# Shaping a nanobody against a carboxymuconolactone decarboxylase family protein

Target, an Actinomycetes protein of this family or possibly one domain of it: MPPCAHSAAPDAGPGTPDRPITSTTISLVQLRAGQIVGSTYLAILHAGNLRTAGESEERIAAVATWRDAPYFTDAERAALALVEAVLRPGGAG

Starting nanobody: DVQLVESGGGLVQPGGSLRLSCAASESIENIILIAWYRQGPGEQRELVAVILIGGITKYADSVKGRFTISRDNAKNMVYLLMSNLRPEDTAVYYCNRNLSEPWGQGTQVTVSS

Folding the sequences together gives this model.
């Protein structure tokens, strides 16, 4: 259990406690990477992996618009943000 | 807590090649991304190349076609093969995981006649 649950939100930035990255988070990242680079093969592959792991169709579909979707933990959002930062430079399409 | 240590820098003539190494203290197979950055004198650190956990790579426009990033999960190594080097490639090169602190000491690459 994390220590105190008092009203302060946990810090999700660098130095977050040593939780291993989950296989679900890895698949979310790989799905998003495939979408950004425009690979239908990678997008289908990783959406399929998420589906096989029991993820809802709502979560899988929401990866493309993860910033606005309510389906992701702070850790998952941080991982998705890394992918966006490196693959989508300066907002160029 | 994975530590990354850069090595392989040195003095090289224009047109030459050099392979930088990034040695990890633990397994890298579950690290979301590993990137090479560089910082020239008086400049800000800039992204040079990225390799993602699934193998997708991306390069800065200034190095495309000349640099290749690769990873060897079995050896816990990431490499940057630099070819056709130019004086403007002179910098301290850093490898980094997940774009986060802390940064290593880097490895100096100097391209000069």
């Amino acid at each position: 259990m994390p220590p105190c649950a008092h009203s302060a939100a946990p810090d999700a930035g660098p130095g977050t406690p040593d939780r291993p990255i989950t296989s679900t988070t890895i698949s979310l990242v790989q799905l998003r990477a495939g979408q950004i680079v425009g690979s239908t093969y990678l997008a289908i592959l990783h959406a399929g992996n998420l589906r096989t792991a029991g993820e809802s169709e709502e979560r899988i579909a929401a990866v493309a618009t993860w910033r606005d979707a309510p389906y992701f933990t702070d850790a998952e959002r941080a991982a998705l943000a890394l992918v966006e930062a490196v693959l989508r430079p300066g907002g160029a399409g | 807590d994975v530590q990354l240590v850069e090595s392989g820098g040195g003095l090289v003539q224009p047109g030459g090649s050099l392979r930088l190494s990034c040695a990890a203290s633990e397994s890298i197979e579950n690290i979301i991304l590993i990137a090479w950055y560089r910082q020239g004198p008086g400049e800000q650190r800039e992204l040079v190349a990225v390799i993602l956990i699934g193998g997708i790579t991306k390069y800065a426009d200034s190095v495309k076609g000349r640099f290749t990033i690769s990873r060897d999960n079995a050896k816990n190594m990431v490499y940057l093969l630099m070819s056709n080097l130019r004086p403007e490639d002179t910098a301290v090169y850093y490898c980094n995981r997940n774009l986060s602190e802390p940064w290593g000491q880097g490895t100096q690459v100097t391209v000069s006649s």

The site on the target combines largely hydrophobic helical surfaces, within T25 to H46 and A79 to L87, with a loop stretch from P14 to I21. Numbering runs sequentially along each chain, without an antibody scheme. All structures and binding effects here are predicted by computation, and none is measured.

Each mutant is made from the working design, the best nanobody so far, and takes its place only by scoring above it. Residues belong to the nanobody unless marked as the target's.

## 1. I32F

What happens when an aromatic ring replaces this CDR1 isoleucine?

Result: Computed binding goes down sharply. I32 rests against target I21, V29 and A79, whereas the mutant cannot be placed reliably. The ring is probably too bulky for this hydrophobic niche.

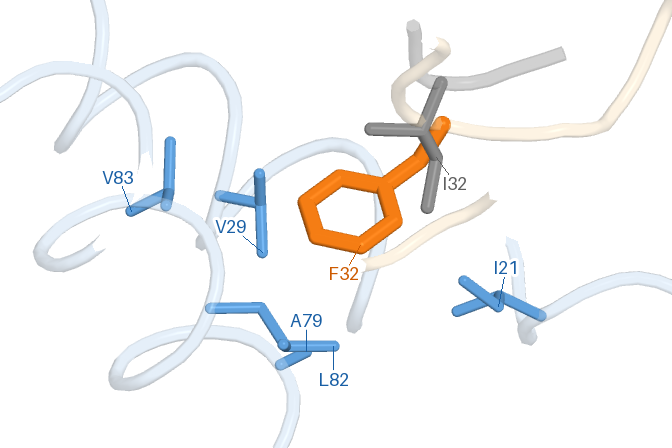
I32F near target I21, V29 and A79, with the old side chain gray, the new one orange and target residues blue. Here and below, any dashes link polar atoms that lie close in one sampled model; some don't hold up in repeat predictions, and the text doesn't count them.

## 2. I56V/L99F

How does a smaller CDR2 side chain combine with a larger one in CDR3?

Result: The pair scores far below the working design. Beforehand, I56 contacts target A33, V37 and L42, and L99 contacts target L82 and V86. Afterward, no dependable complex emerges, and either replacement could be responsible.

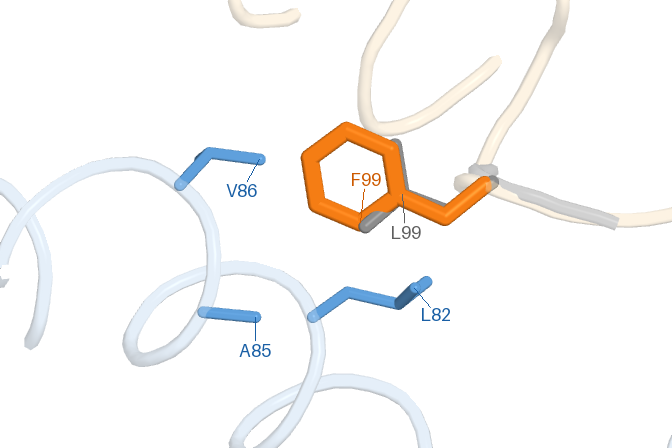
L99F, overlaid on the earlier pose, beside target L82, A85 and V86.

## 3. N30R

What does a long, positive side chain do here in CDR1?

Result: Computed binding goes up, and N30R is kept. Asparagine only grazes target I21 and I26. Arginine hydrogen-bonds to the backbone of target I21 and lies against target I26, suggesting that its reach helps.

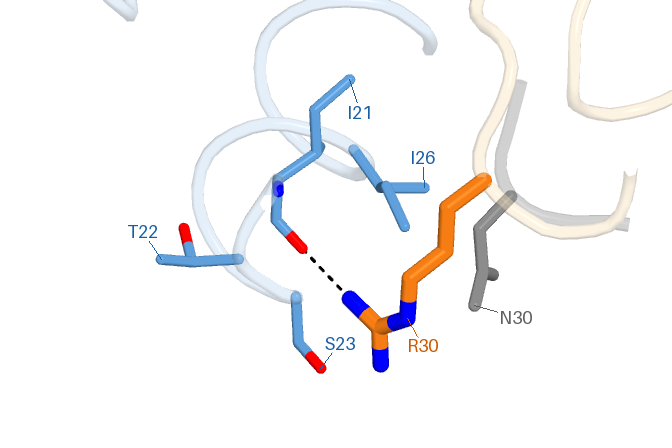
N30R near target I21, T22, S23 and I26.

## 4. R30S/L33G

What follows from shortening two CDR1 residues?

Result: Computed binding drops steeply. With no reliable pose, neither the R30 contacts nor those of L33 with target L82 and V86 can be traced. Glycine may leave a hydrophobic gap, but the two effects cannot be separated.

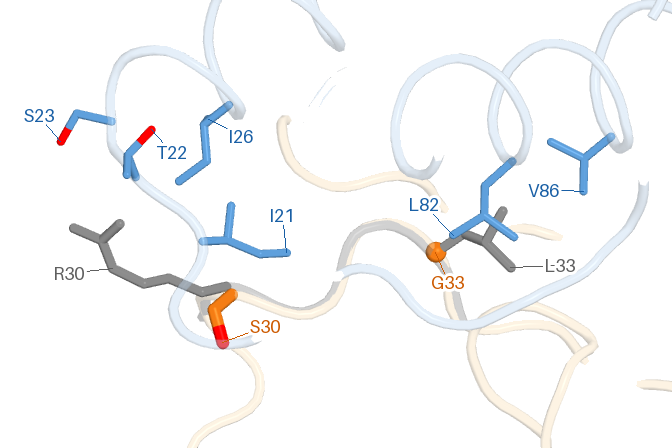
R30S/L33G, overlaid on the earlier pose, with target I21, I26, L82 and V86.

## 5. L99R

How does a charge fare in place of this CDR3 leucine?

Result: The mutant scores below the working design. Arginine retains leucine's contacts with target L82 and V86, and K58 gains a hydrogen bond to the backbone of target R88. Holding a charge against these nonpolar residues may cost more than that bond returns.

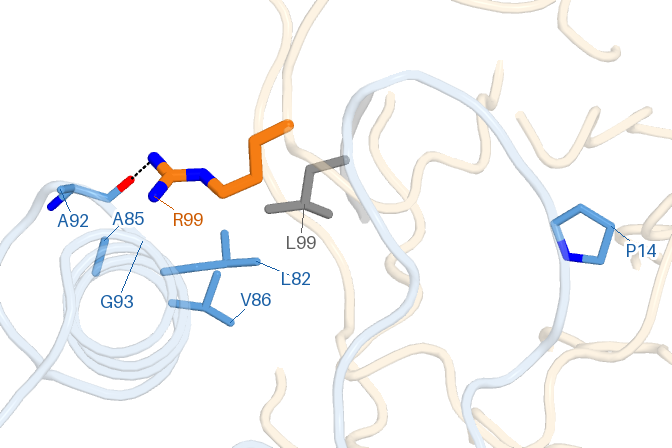
L99R beside target L82, A85 and V86.

## 6. K58F

What if phenylalanine replaces this CDR2 lysine?

Result: Computed binding falls a long way. K58 touches target L87 and hydrogen-bonds to the backbone of target V86 and L87. A phenyl ring cannot donate those bonds, which may explain why the mutant has no convincing placement.

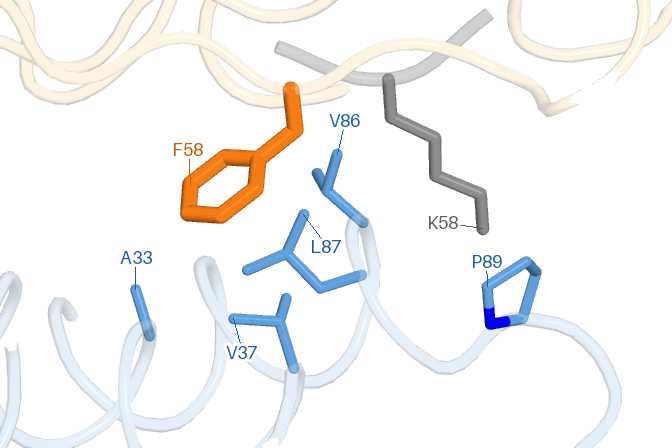
K58F near target V37, V86 and L87.

## 7. L33Y

How does tyrosine compare with leucine at this CDR1 position?

Result: It scores far below leucine. L33 sits against target L82 and V86, while the tyrosine complex is too uncertain to interpret. A larger, hydroxyl-bearing ring probably fits this patch poorly.

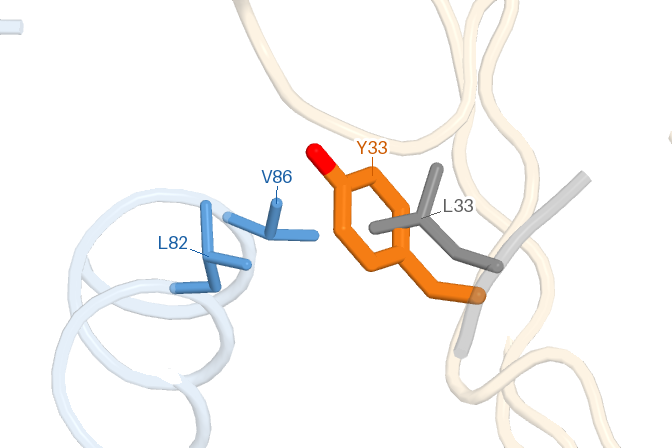
L33Y beside target L82 and V86.

## 8. V50F

What does extra hydrophobic bulk do here in CDR2?

Result: Computed binding goes down. Valine touches target V86, and phenylalanine reaches target L87 as well, but K58 loses its packing against that leucine. The ring may gain its contact at a neighbor's expense.

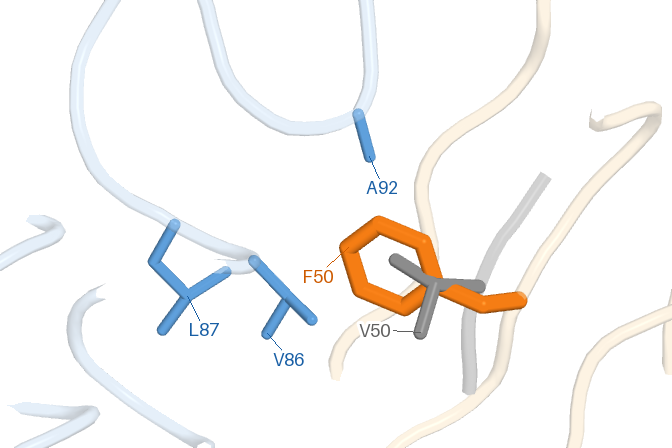
V50F near target V86, L87 and A92.

## 9. R30G

What if position 30 has no side chain?

Result: Glycine scores below arginine. The hydrogen bond to target I21 and the packing against target I26 give way to a faint touch on target I21, consistent with a loss of useful reach.

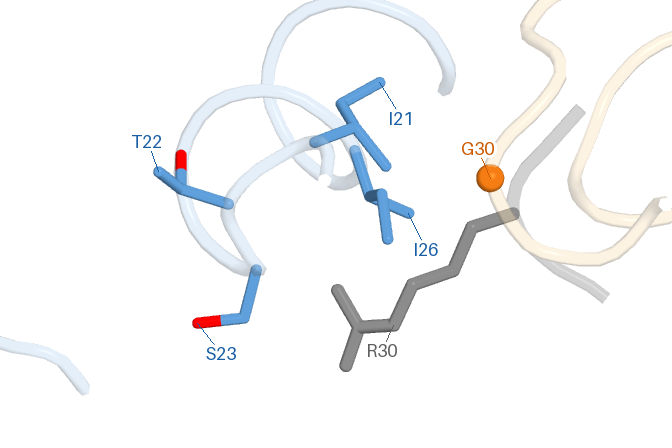
R30G with target I21, T22, S23 and I26.

## 10. L33M

How does an unbranched hydrophobic chain perform at position 33?

Result: Computed binding declines. Methionine still meets target L82 and V86, but the nanobody shifts. Together with L33Y, this suggests that leucine's shape matters as well as its hydrophobicity.

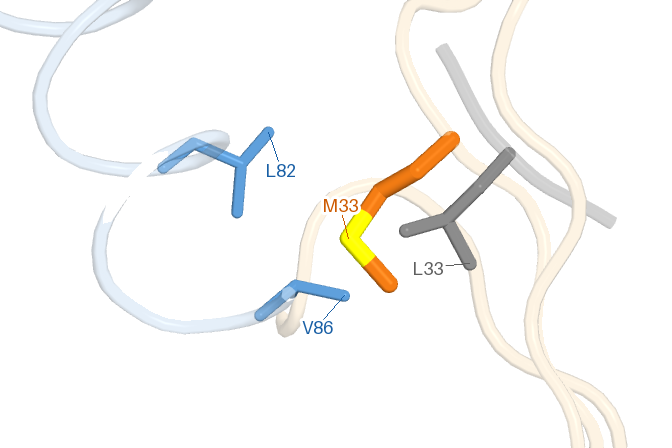
L33M beside target L82 and V86.

## 11. E29L/N98G

What comes of a leucine in CDR1 paired with a glycine in CDR3?

Result: The pair scores above the working design, and both replacements carry forward. L29 brushes target I21, where E29 has no stable contact. G98 only skims target L82 and V86, whereas N98 rests on the former.

The nanobody also repositions. R30 trades target I26 for P17, L52 trades target L87 for V29, L33 gains target V83, and I56 loses target V37. The benefit may lie in this new seating, though neither replacement can be credited alone.

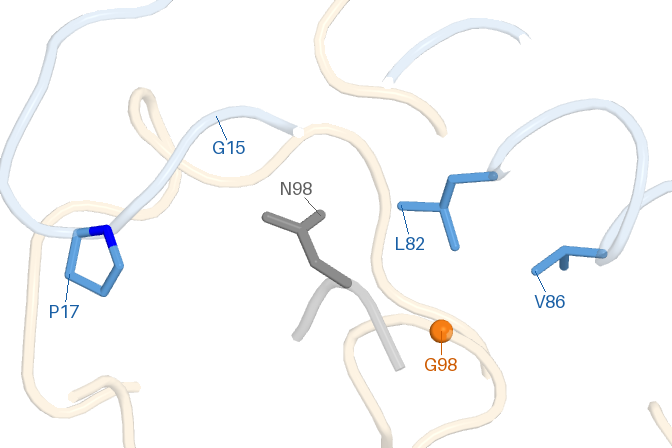
N98G with target G15, P17, L82 and V86.

## 12. I56S

What happens with a small polar residue at this CDR2 position?

Result: Computed binding goes far down. I56 now lies against target Q30, A33 and L42, and the serine mutant yields no trustworthy pose. Serine probably offers too little nonpolar surface to cover them.

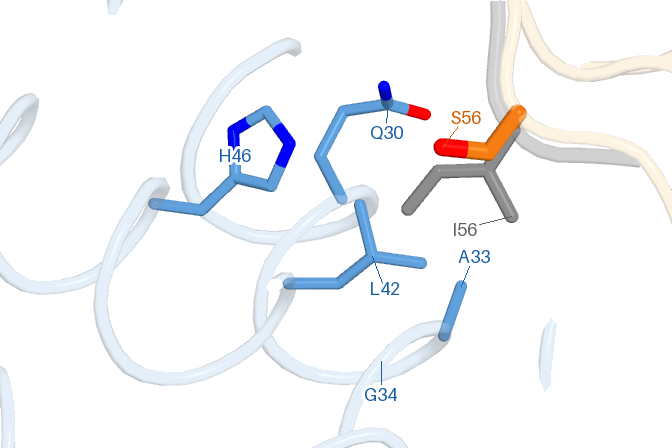
I56S, overlaid on the earlier pose, near target Q30, A33 and L42.

## 13. L29K

How does lysine compare with the new CDR1 leucine?

Result: The two score about the same, so L29 stays. Each only grazes target I21, which suggests that the interface asks little of this side chain.

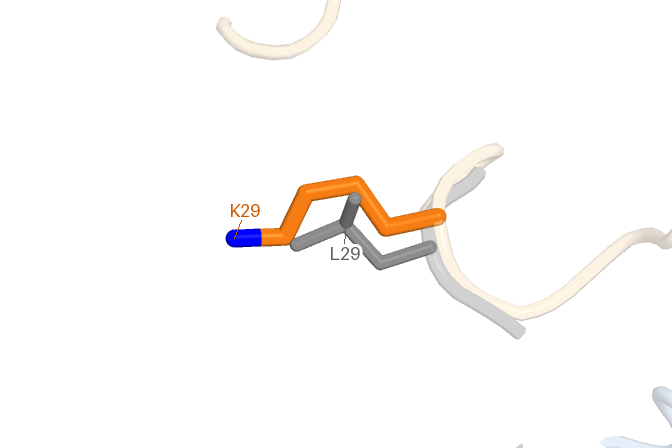
L29K, with no target residue close enough to be drawn.

## 14. R30K

What if one positive residue replaces another?

Result: Computed binding is essentially unchanged, and R30 remains. Arginine lies on target P17, while lysine contacts target D18 and hydrogen-bonds to its backbone. Nanobody E26 loses contact with target P17. Either long, positive side chain appears to suit this loop.

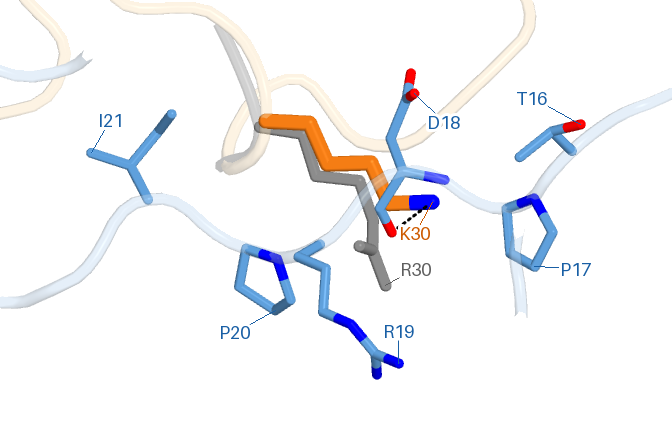
R30K near target P17, D18 and I21.

## 15. V50S/G98E

How do a serine in CDR2 and a glutamate in CDR3 fare together?

Result: The mutant scores far below the working design. V50 contacts target V86 and L87, and G98 lightly touches target L82 and V86, but the mutant's placement is uncertain. Both replacements bring polarity to a hydrophobic surface, so either might be harmful.

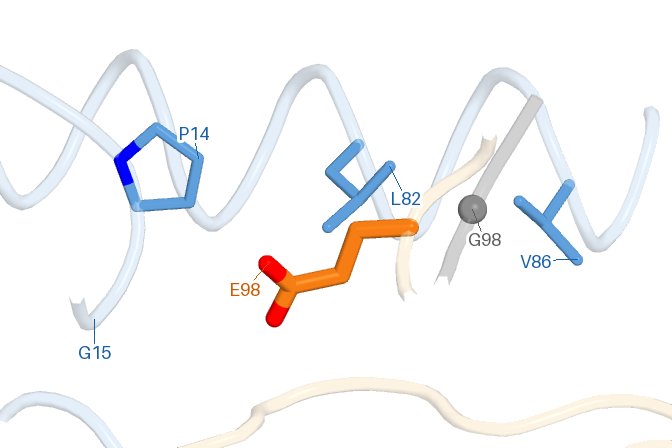
G98E, overlaid on the earlier pose, with target P14, G15, L82 and V86.

## 16. I31M

What does a more flexible side chain do at this CDR1 position?

Result: Computed binding rises, and I31M joins the working design. Isoleucine brushes target G15 and I21, methionine brushes only the latter, and nanobody E26 loses contact with target P17. These contacts do not explain the gain.

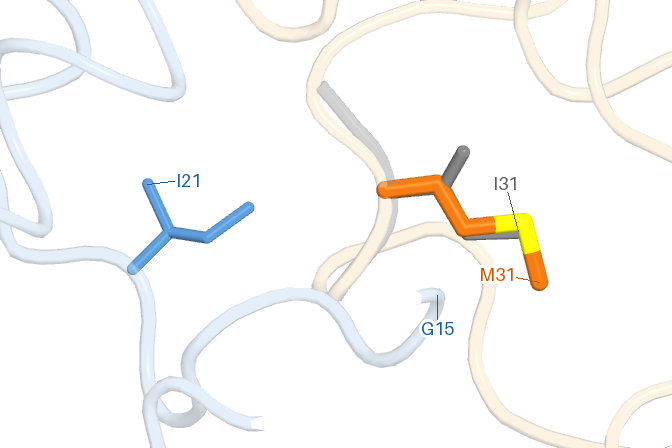
I31M beside target G15 and I21.

## 17. L29V/L99N

What if two leucines become valine and asparagine?

Result: Computed binding falls sharply. L29 grazes target I21 and L99 rests on target A85, but neither new residue holds a contact. As the nanobody shifts, I56 regains target V37, L33 loses target V83, V50 loses target L87, and the G54 backbone loses its hydrogen bond to target Q30. The tolerance of L29K points toward L99N as the cause, without isolating it.

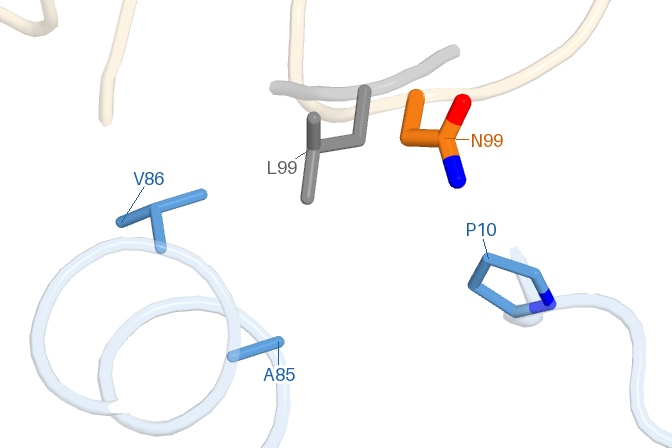
L99N with target P10, A85 and V86.

## 18. L99R

How does arginine at position 99 fare in the current working design?

Result: This time it scores above leucine and is kept. Leucine rests on target A85, while arginine only skims target A85 and V86, so the contacts show no clear source for the gain. Compared with mutant 5, the charge may be less buried against target L82 and V86.

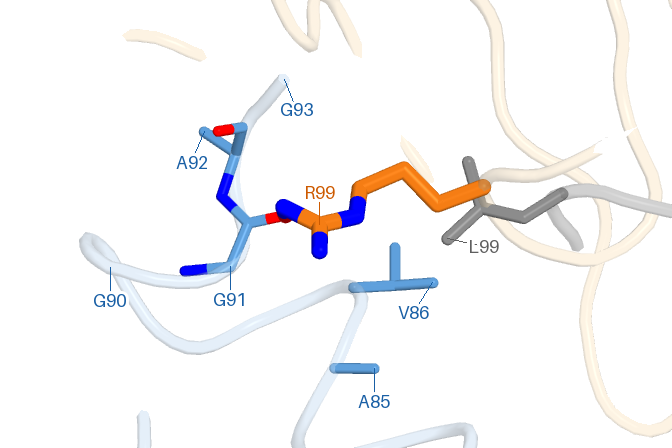
L99R near target A85, V86 and G90 to G93.

## 19. R30D

What does reversing the charge at position 30 do?

Result: Computed binding goes down. Arginine's contact with target P17 gives way to one with target P20 and a hydrogen bond to the backbone of target I21. R99 also gains a hydrogen bond to the backbone of target A85. A negative charge near target D18 may outweigh these additions.

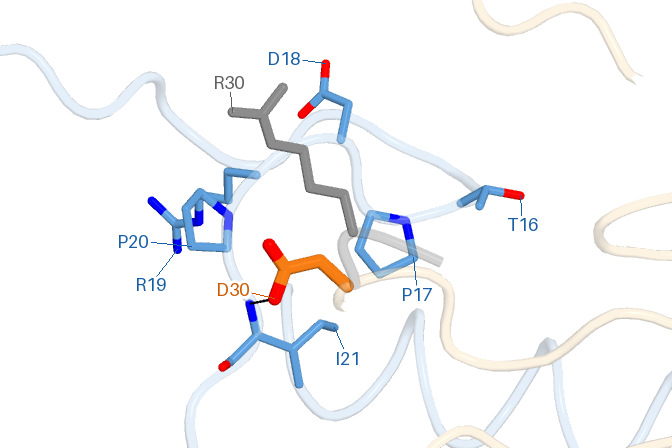
R30D near target P17, D18, P20 and I21.

## The final design

The best design carries E29L/N30R/I31M/N98G/L99R and scores far above the start, with a confidently predicted interface.

Final sequence: DVQLVESGGGLVQPGGSLRLSCAASESILRMILIAWYRQGPGEQRELVAVILIGGITKYADSVKGRFTISRDNAKNMVYLLMSNLRPEDTAVYYCNRGRSEPWGQGTQVTVSS

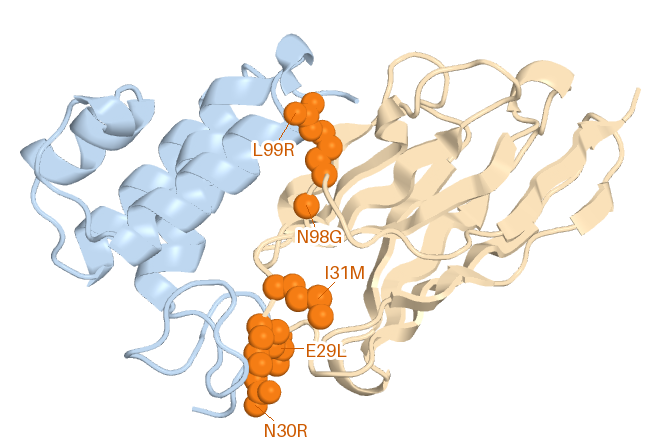
The final complex, with the target pale blue, the nanobody pale orange and side chains that differ from the start as orange spheres.

## What this target wants

The predictions favor an aliphatic core. I32 meets target P14, I21, V29, A79 and L82, while L33, framework L47 and V50 surround target V86. L52, I53 and I56 extend the cover across the helices. The G54 backbone hydrogen-bonds to target Q30, and K58 supplies a donor for the backbone of target L87.

At the edge, computed binding favors arginine or lysine at position 30 and methionine at 31. Position 29 accepts leucine or lysine. Glycine at 98 is supported only together with E29L, and arginine at 99 only in the later, repositioned design, so a replacement can merit retesting after the pose changes.

The predictions argue against aromatic rings at 32, 33, 50 and 58, methionine at 33, serine at 56, and glycine or aspartate at 30. They favor preserving the shapes of the core side chains and varying the residues around them.